Engineering a nanobody against a DUF4440 domain-containing protein

A tryptophan on a strand, beside a helical surface of leucines and charged residues, marked the binding site on this DUF4440 domain-containing protein from Burkholderiaceae. All structures and binding effects described here were computed rather than measured, and may be mistaken.

Target sequence: MTTGPDFFDLAHKLEDTRWQLLLNADANALTDLLSDDLQFVHSSGLKDDKTNYLDAVRAGTVIYRSANSRIETVVPLGDESFVASGALKMEATVRGTERSLHSLFMVVWRREQETWRLVAHQTTLLPA

Starting nanobody: QVQLQESGGGLVQAGGSLRLSCAASGRTLSLFNMGWFRQAPGTEREFVAAILPILRSTYYADSVKGRFTISIDKAKNTVYLQMNSLKPEDTAVYYCAAEDLLSEPGGYDYWGQGTQVTVSS

Backbone model:
């Protein structure tokens, strides 16, 4: 039995941190959380790198009002990365229009030196 | 890598005040939960105060409530502990500690070297 980190607890902590930063629109702190290799795919099919994603947060293109994220599966890829997936329900204002979104998500986190950073994110909208 | 450096300790008479500082280097404090702890000789290290910047919350041990105030200056990357109405039982080495929100759960990840506070009667 390995004595590595409890990846479910780690995934919950990191995803909670990420959502709290998004709900506060804290782009400066998000810069430290996001990998320079970030690939962020939105439910719309739009794909952002780190720079574009942070620009959108700063511009307020999407404003998150609430989020409920349930991590269902965590797959370690060695001791320094993992894939997590689950369901996400959120309330947002997108370009002035209120939206209620329900999605499946998949995220990849990687340890970069002493910190964990988000490397990849994709969501798929669920039917209403 | 984060390094924490406390300052502002010293000798003060009972009823007096001191302000401790904890300067952080390496990373911005916005991704850390910060705490102050203290330890007198022959005792266990005990919690004093915490500030959780993302949640905008502060917490205090019962023994210091109403007398001590924790605060943060994000521009200086520094956490403060304002200690008023000091008592001889406040005499201890005071430690600053940081929990990294981007690391494994399990408490405070970084600790300073400590600063001595001595309250004379």
């Amino acid at each position: 039995m390995t004595t590595g980190p409890d990846f479910f607890d780690l995934a919950h902590k990191l995803e909670d941190t990420r959502w709290q930063l998004l709900l506060n629109a804290d782009a400066n702190a998000l810069t430290d959380l996001l990998s320079d290799d970030l690939q962020f795919v939105h439910s719309s099919g739009l794909k952002d790198d780190k720079t574009n994603y942070l620009d959108a947060v700063r511009a307020g293109t999407v404003i998150y009002r609430s989020a409920n994220s349930r991590i269902e599966t965590v797959v370690p890829l060695g001791d320094e990365s993992f894939v997590a997936s689950g369901a996400l329900k959120m309330e947002a204002t997108v370009r002035g229009t209120e939206r209620s979104l329900h999605s499946l998500f998949m995220v990849v986190w990687r340890r970069e030196q002493e910190t964990w950073r988000l490397v990849a994110h994709q969501t798929t909208l669920l039917p209403a | 890598q984060v390094q924490l450096q406390e300052s502002g300790g010293g000798l003060v008479q009972a009823g007096g005040s001191l302000r401790l500082s904890c300067a952080a280097s390496g990373r911005t404090l916005s991704l850390f939960n910060m705490g102050w702890f203290r330890q007198a000789p022959g005792t266990e290290r005990e919690f004093v105060a915490a500030i959780l910047p993302i949640l905008r919350s502060t917490y205090y041990a019962d023994s210091v409530k109403g007398r001590f105030t924790i605060s943060i200056d994000k521009a200086k990357n520094t956490v403060y502990l304002q200690m008023n109405s000091l008592k001889p039982e406040d005499t201890a080495v005071y430690y600053c500690a940081a929990e990294d929100l981007l690391s494994e759960p399990g408490g405070y990840d970084y600790w300073g070297q400590g600063t001595q506070v001595t309250v004379s009667s």

Numbering runs sequentially along each chain and follows no antibody scheme. At the start, the binder's CDR3 loop lay against target Lys13 and Trp116, CDR2 against Gln20 and Leu21, and CDR1 against Ala29 and Asp32. Each step altered the working design, the best found up to that point.

Step 1. The changes evaluated were T28S, L31T, E104D and P105R, and the result was a tighter predicted binder than the starting design. In CDR1, Ser28 packed on target Ala29 and made a backbone hydrogen bond to Asp32, which threonine had only grazed. Thr31 kept leucine's contact with Ala29 but not Asp32. In CDR3, the shorter Asp104 gave up a salt bridge to target Arg111, kept a hydrogen bond to Trp116, and settled against Pro5, Leu10 and Trp116. Arg105 traded proline's packing on target Asp9, Leu10 and Lys13 for a backbone hydrogen bond to Lys13 and a salt bridge to Glu114. Elsewhere, binder Arg27 met target Asp32, binder Ser30 and Lys74 engaged target Asp26, and binder Glu99 lost its salt bridge to Lys13. All four changes were carried forward, their separate effects unknown.

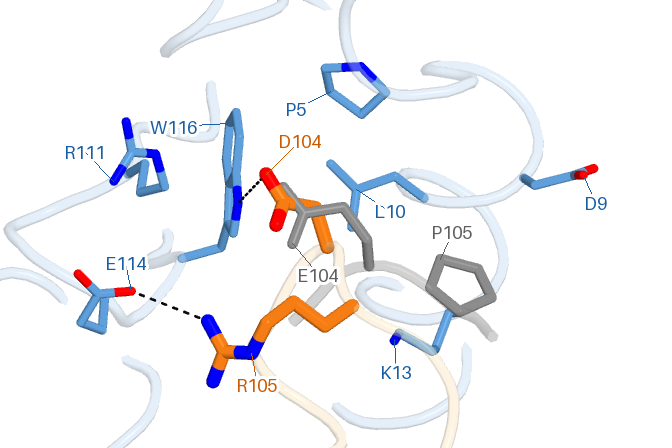
E104D and P105R, with old side chains gray, new ones orange, and target residues including Lys13, Arg111, Glu114 and Trp116 blue. These views use one predicted model apiece and draw its polar contacts as dashes; the description keeps to bonds found in a majority of the models.

Step 2. L101V, placed in the working design, shifted predicted binding very unfavorably. This CDR3 leucine had only brushed target Lys13, Leu14 and Thr17, yet the variant could not be placed reliably on the target. Such light contacts did not explain the loss, and leucine was retained.

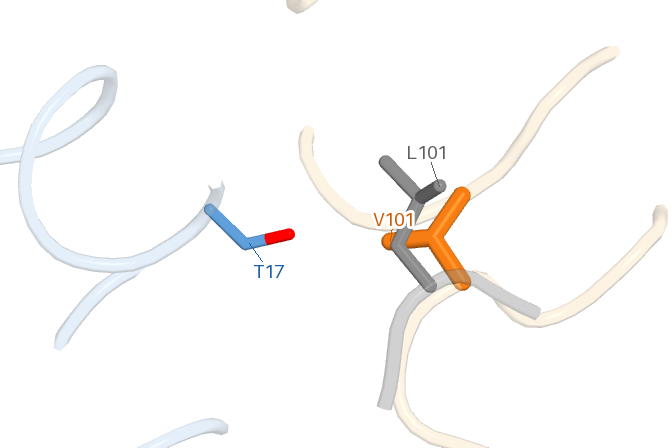
L101V beside target Thr17.

Step 3. I54L amounted to a predicted improvement. In CDR2, isoleucine had packed on target Thr17, Gln20 and Leu21, whereas leucine rested on Thr17 and Gln20. Moving the branch farther from the backbone may have eased the fit against this helix. Leu54 entered the working design.

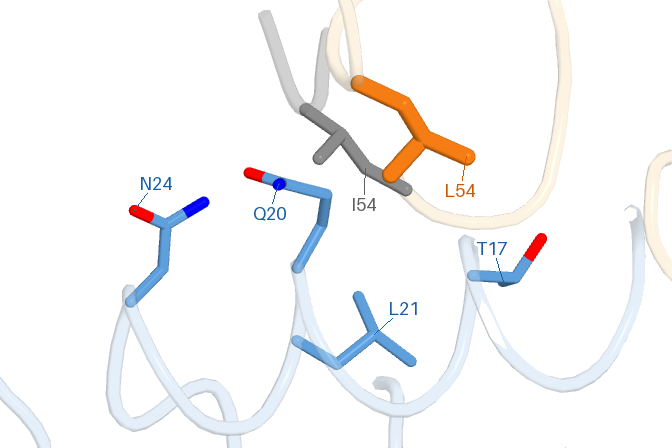
I54L with target Thr17, Gln20, Leu21 and Asn24.

Step 4. The N33D variant was predicted to engage the target less strongly than the working design did. Neither residue at this CDR1 position made lasting contact with the target, so the interface offered no direct explanation. The change was dropped.

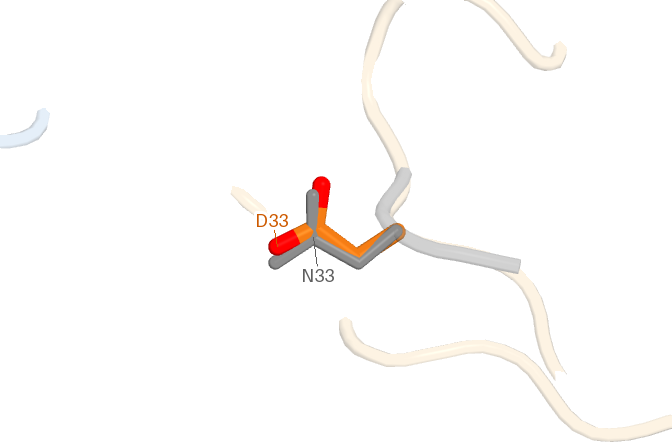
N33D, with no target residue near enough to be drawn.

Step 5. With R27Y, L54V, L102V and R105K, the modelled interface was far poorer than that of the working design. Binder Arg27 had packed on target Asp32, Leu54 had covered Thr17 and Gln20, and Arg105 had paired with Glu114. Binder Leu102 had nestled against target Asp32, Leu33 and Thr115, its backbone hydrogen-bonded to that of Trp116. No dependable complex emerged and no single change could be blamed, so all were discarded.

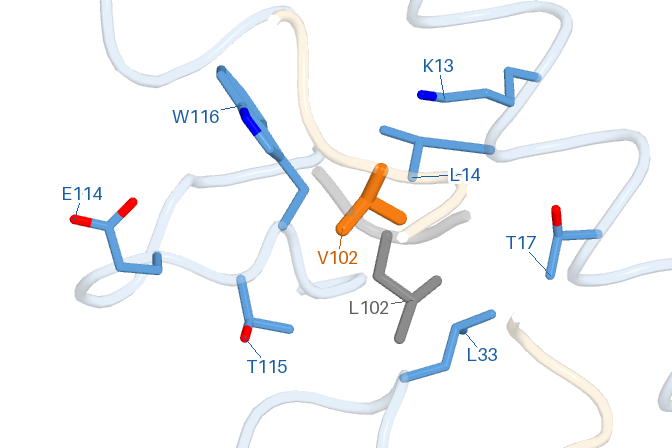
L102V laid onto the earlier design's pose, near target Leu14, Leu33, Thr115 and Trp116.

Step 6. With S30A and L102Y in place, predicted binding was much weaker. Alanine lacked the hydroxyl that had linked binder Ser30 to target Asp26, while tyrosine brought a bulky ring to the position facing target Leu33 and Thr115. Either could have been responsible, but the binding geometry was uncertain. Neither was kept.

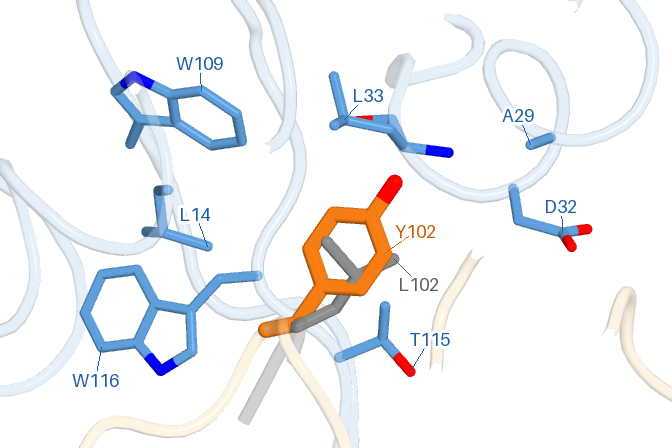
L102Y laid onto the earlier design's pose, near target Asp32, Leu33, Thr115 and Trp116.

Step 7. The change evaluated was L101F, and it gave a far looser predicted binder. Leucine's glancing contacts with target Lys13, Leu14 and Thr17 gave way to an unresolved arrangement. Since both smaller and larger replacements fared badly, Leu101 may have supported the shape of CDR3, and it stayed.

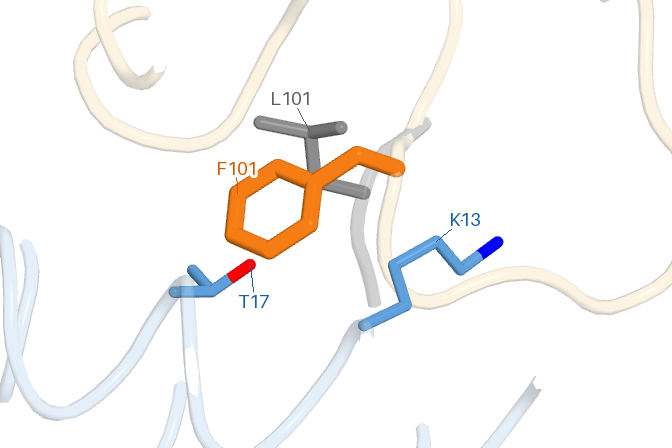
L101F laid onto the earlier design's pose, beside target Lys13 and Thr17.

Step 8. S28E, S103I, D104I and R105S together shifted computed binding sharply for the worse. The original residues had made hydrogen bonds to target Asp32, Lys13 and Trp116 and a salt bridge to Glu114, respectively. Removing polar CDR3 side chains while placing an acid near Asp32 was plausibly costly, although there was no trustworthy structure to show it. The set was rejected.

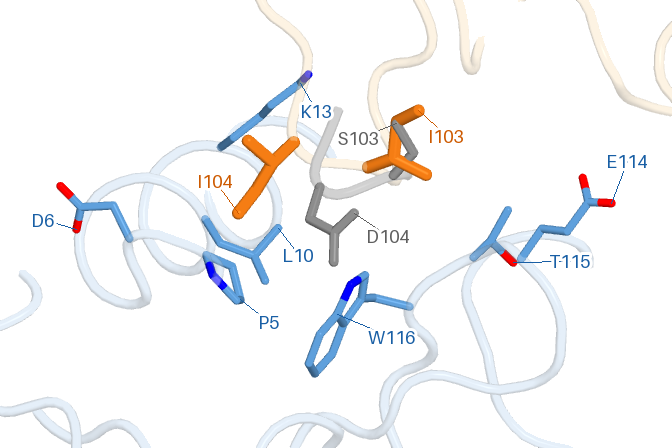
D104I and S103I with target Pro5, Leu10, Lys13, Glu114 and Trp116.

Step 9. D104I alone amounted to a predicted setback. Isoleucine packed on target Pro5, Phe7 and Leu10 but lost aspartate's packing and hydrogen bond with Trp116. Hydrophobic contact apparently could not replace a polar partner for the tryptophan, and Asp104 remained.

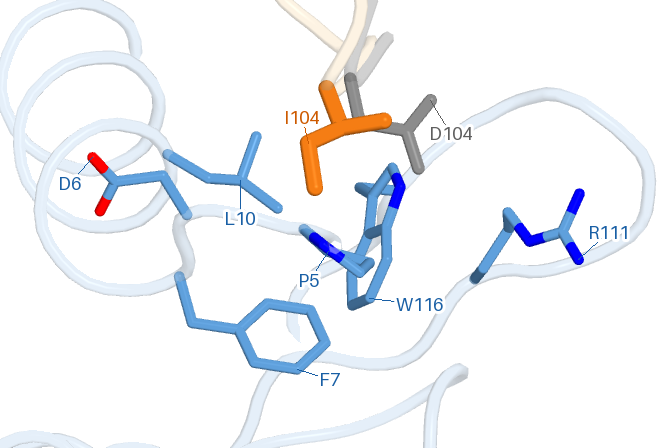
D104I among target Pro5, Phe7, Leu10 and Trp116.

Step 10. The variant carrying F32Y and D104G was expected to engage the target far less strongly. Binder position 32, in CDR1, had no persistent target contact before or after. Gly104 merely skimmed target Leu10 and Trp116, and binder Ser103 lost its backbone hydrogen bond to Lys13, although binder Thr31 and Leu54 gained packing on Ala29 and Leu21, respectively. The missing aspartate was the likelier cause, but it was not isolated. Both changes were dropped.

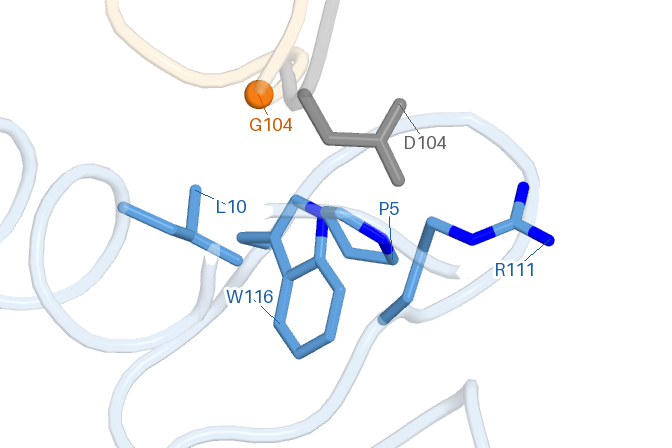
D104G with target Pro5, Leu10, Arg111 and Trp116.

Step 11. For L102I, the modelled interface was much worse than that of the working design. Isoleucine preserved leucine's contacts and also reached target Leu14, while binder Asp100 and Arg105 gained backbone hydrogen bonds to Lys13. However, binder Asp104 lost its hydrogen bond to Trp116, and Arg105 approached the like charge of target Arg111. Branching next to the backbone may have disturbed the loop. Leucine was kept.

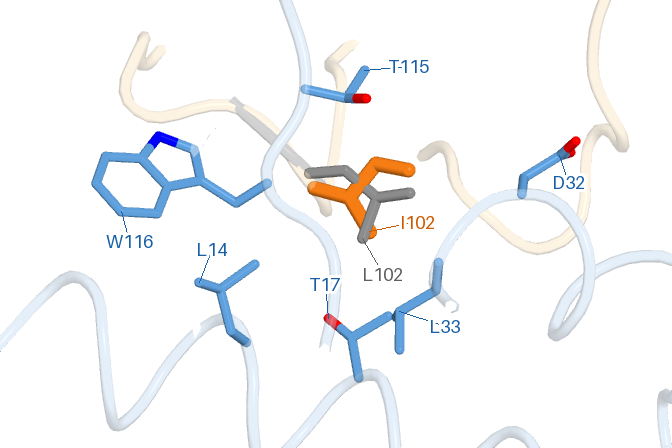
L102I among target Leu14, Asp32, Leu33, Thr115 and Trp116.

Step 12. With S103V in place, predicted binding was weaker. Valine maintained serine's backbone hydrogen bond to target Lys13, and binder Arg56 gained a hydrogen bond to Gln20, but binder Asp104 again lost its bond to Trp116. A bulkier neighbor perhaps nudged the aspartate out of position. Ser103 stayed.

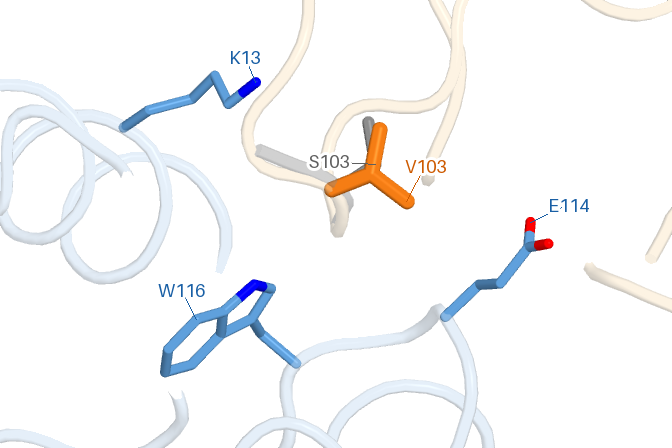
S103V beside target Lys13, Glu114 and Trp116.

Step 13. L102F and R105Q were evaluated together, and the predicted binder was far looser. Phenylalanine may have crowded leucine's place against target Leu33 and Thr115, and neutral glutamine could not reproduce the salt bridge to Glu114. Without a credible bound structure, both explanations remained conjecture. The pair was set aside.

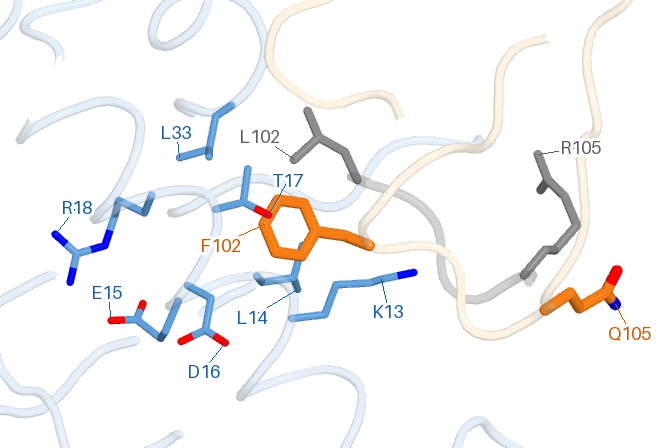
L102F and R105Q laid onto the earlier design's pose, near target Lys13, Leu14, Thr17 and Leu33.

Step 14. L55K and Y108F, placed in the working design, shifted predicted binding favorably. In CDR2, Leu55 had made no sustained target contact, whereas Lys55 formed a salt bridge with Asp16 on a target helix. Binder Thr31 also gained packing on Ala29. Position 108 in CDR3 had no regular target partner with either ring, so the new charge pair was the more plausible cause, though untested alone. Both changes were carried forward.

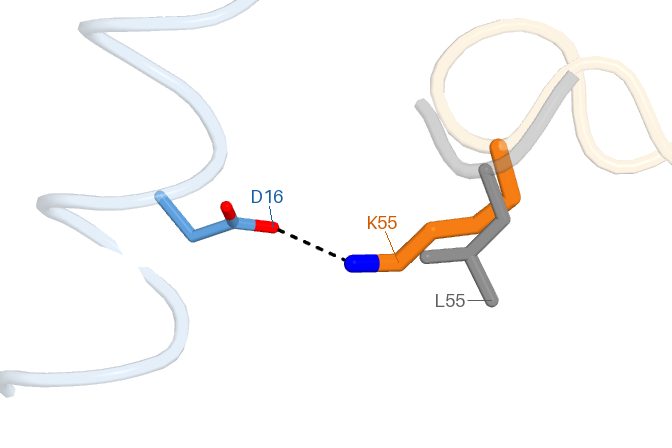
L55K beside target Asp16.

Step 15. L102I, tried in the updated working design, was a predicted setback. Isoleucine again added target Leu14 to leucine's contacts, and binder Asp100 gained a backbone hydrogen bond to Lys13. The penalty was milder than in step 11 and came with no lost contact, so the contacts alone did not account for the preference for leucine. The change was dropped.

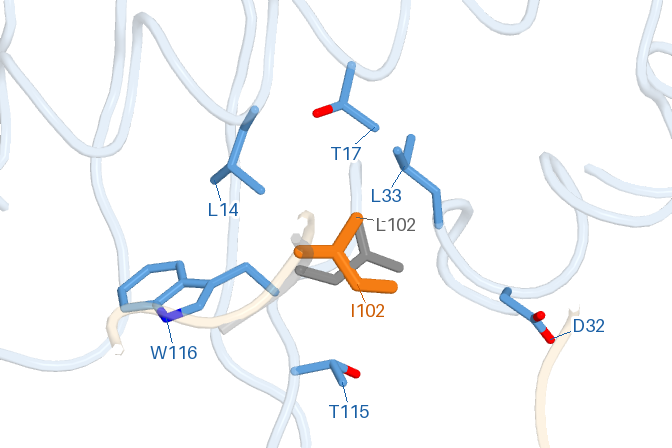
L102I with target Leu14, Thr17, Asp32, Leu33, Thr115 and Trp116.

Step 16. The variant with S28F, S30N, L54S and L101V was predicted to engage the target much less strongly. It altered the CDR1 serines facing target Ala29, Asp32 and Asp26, removed the leucine covering Thr17 and Gln20, and had no well-defined placement. Because L101V had been very damaging alone, the result said little about the other changes. None was kept.

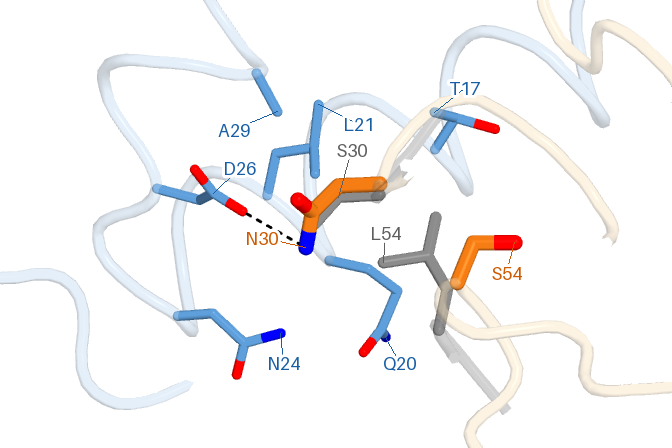
L54S and S30N with target Thr17, Gln20, Leu21, Asn24, Asp26 and Ala29.

The best design overall came from step 14. It carried T28S, L31T, I54L, L55K, E104D, P105R and Y108F, had a confidently modelled interface, and was predicted to bind far better than the start.

Final nanobody: QVQLQESGGGLVQAGGSLRLSCAASGRSLSTFNMGWFRQAPGTEREFVAAILPLKRSTYYADSVKGRFTISIDKAKNTVYLQMNSLKPEDTAVYYCAAEDLLSDRGGFDYWGQGTQVTVSS

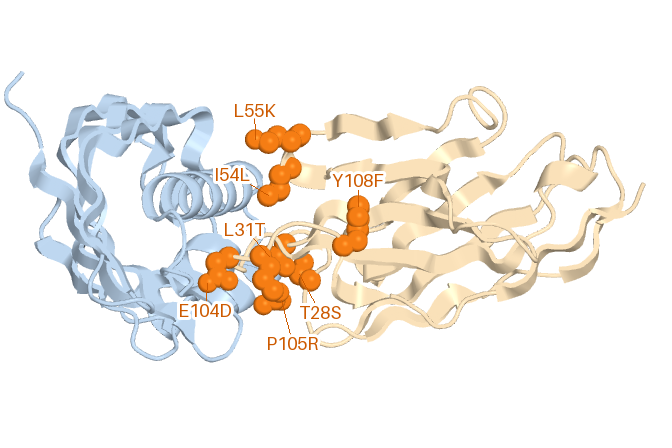
The whole final complex, with the target pale blue, the binder pale orange, and side chains that differ from the start as orange spheres.

The predictions favored a binder anchored at target Trp116 through CDR3. Leucine at 102 packed on target Asp32, Leu33 and Thr115 while pairing backbones with Trp116, and aspartate at 104 hydrogen-bonded to the same tryptophan. Around them, the preferred loop had leucine at 101, a small serine at 103 by target Lys13, and arginine at 105 opposite Glu114.

Along the helices, they favored leucine at binder position 54 against target Thr17 and Gln20, with lysine at 55 facing Asp16 and arginine at 56 hydrogen-bonding to Asn24. Small hydroxyl-bearing residues at binder positions 28, 30 and 31, together with Arg27 and framework Lys74, met target Asp26, Ala29 and Asp32, although none was tested alone. The predictions argued against valine or phenylalanine at 101, isoleucine at 102, valine at 103, aspartate at 33 and a nonpolar residue at 104. Aromatic rings at 102 also looked unpromising, though they were tried only alongside other changes.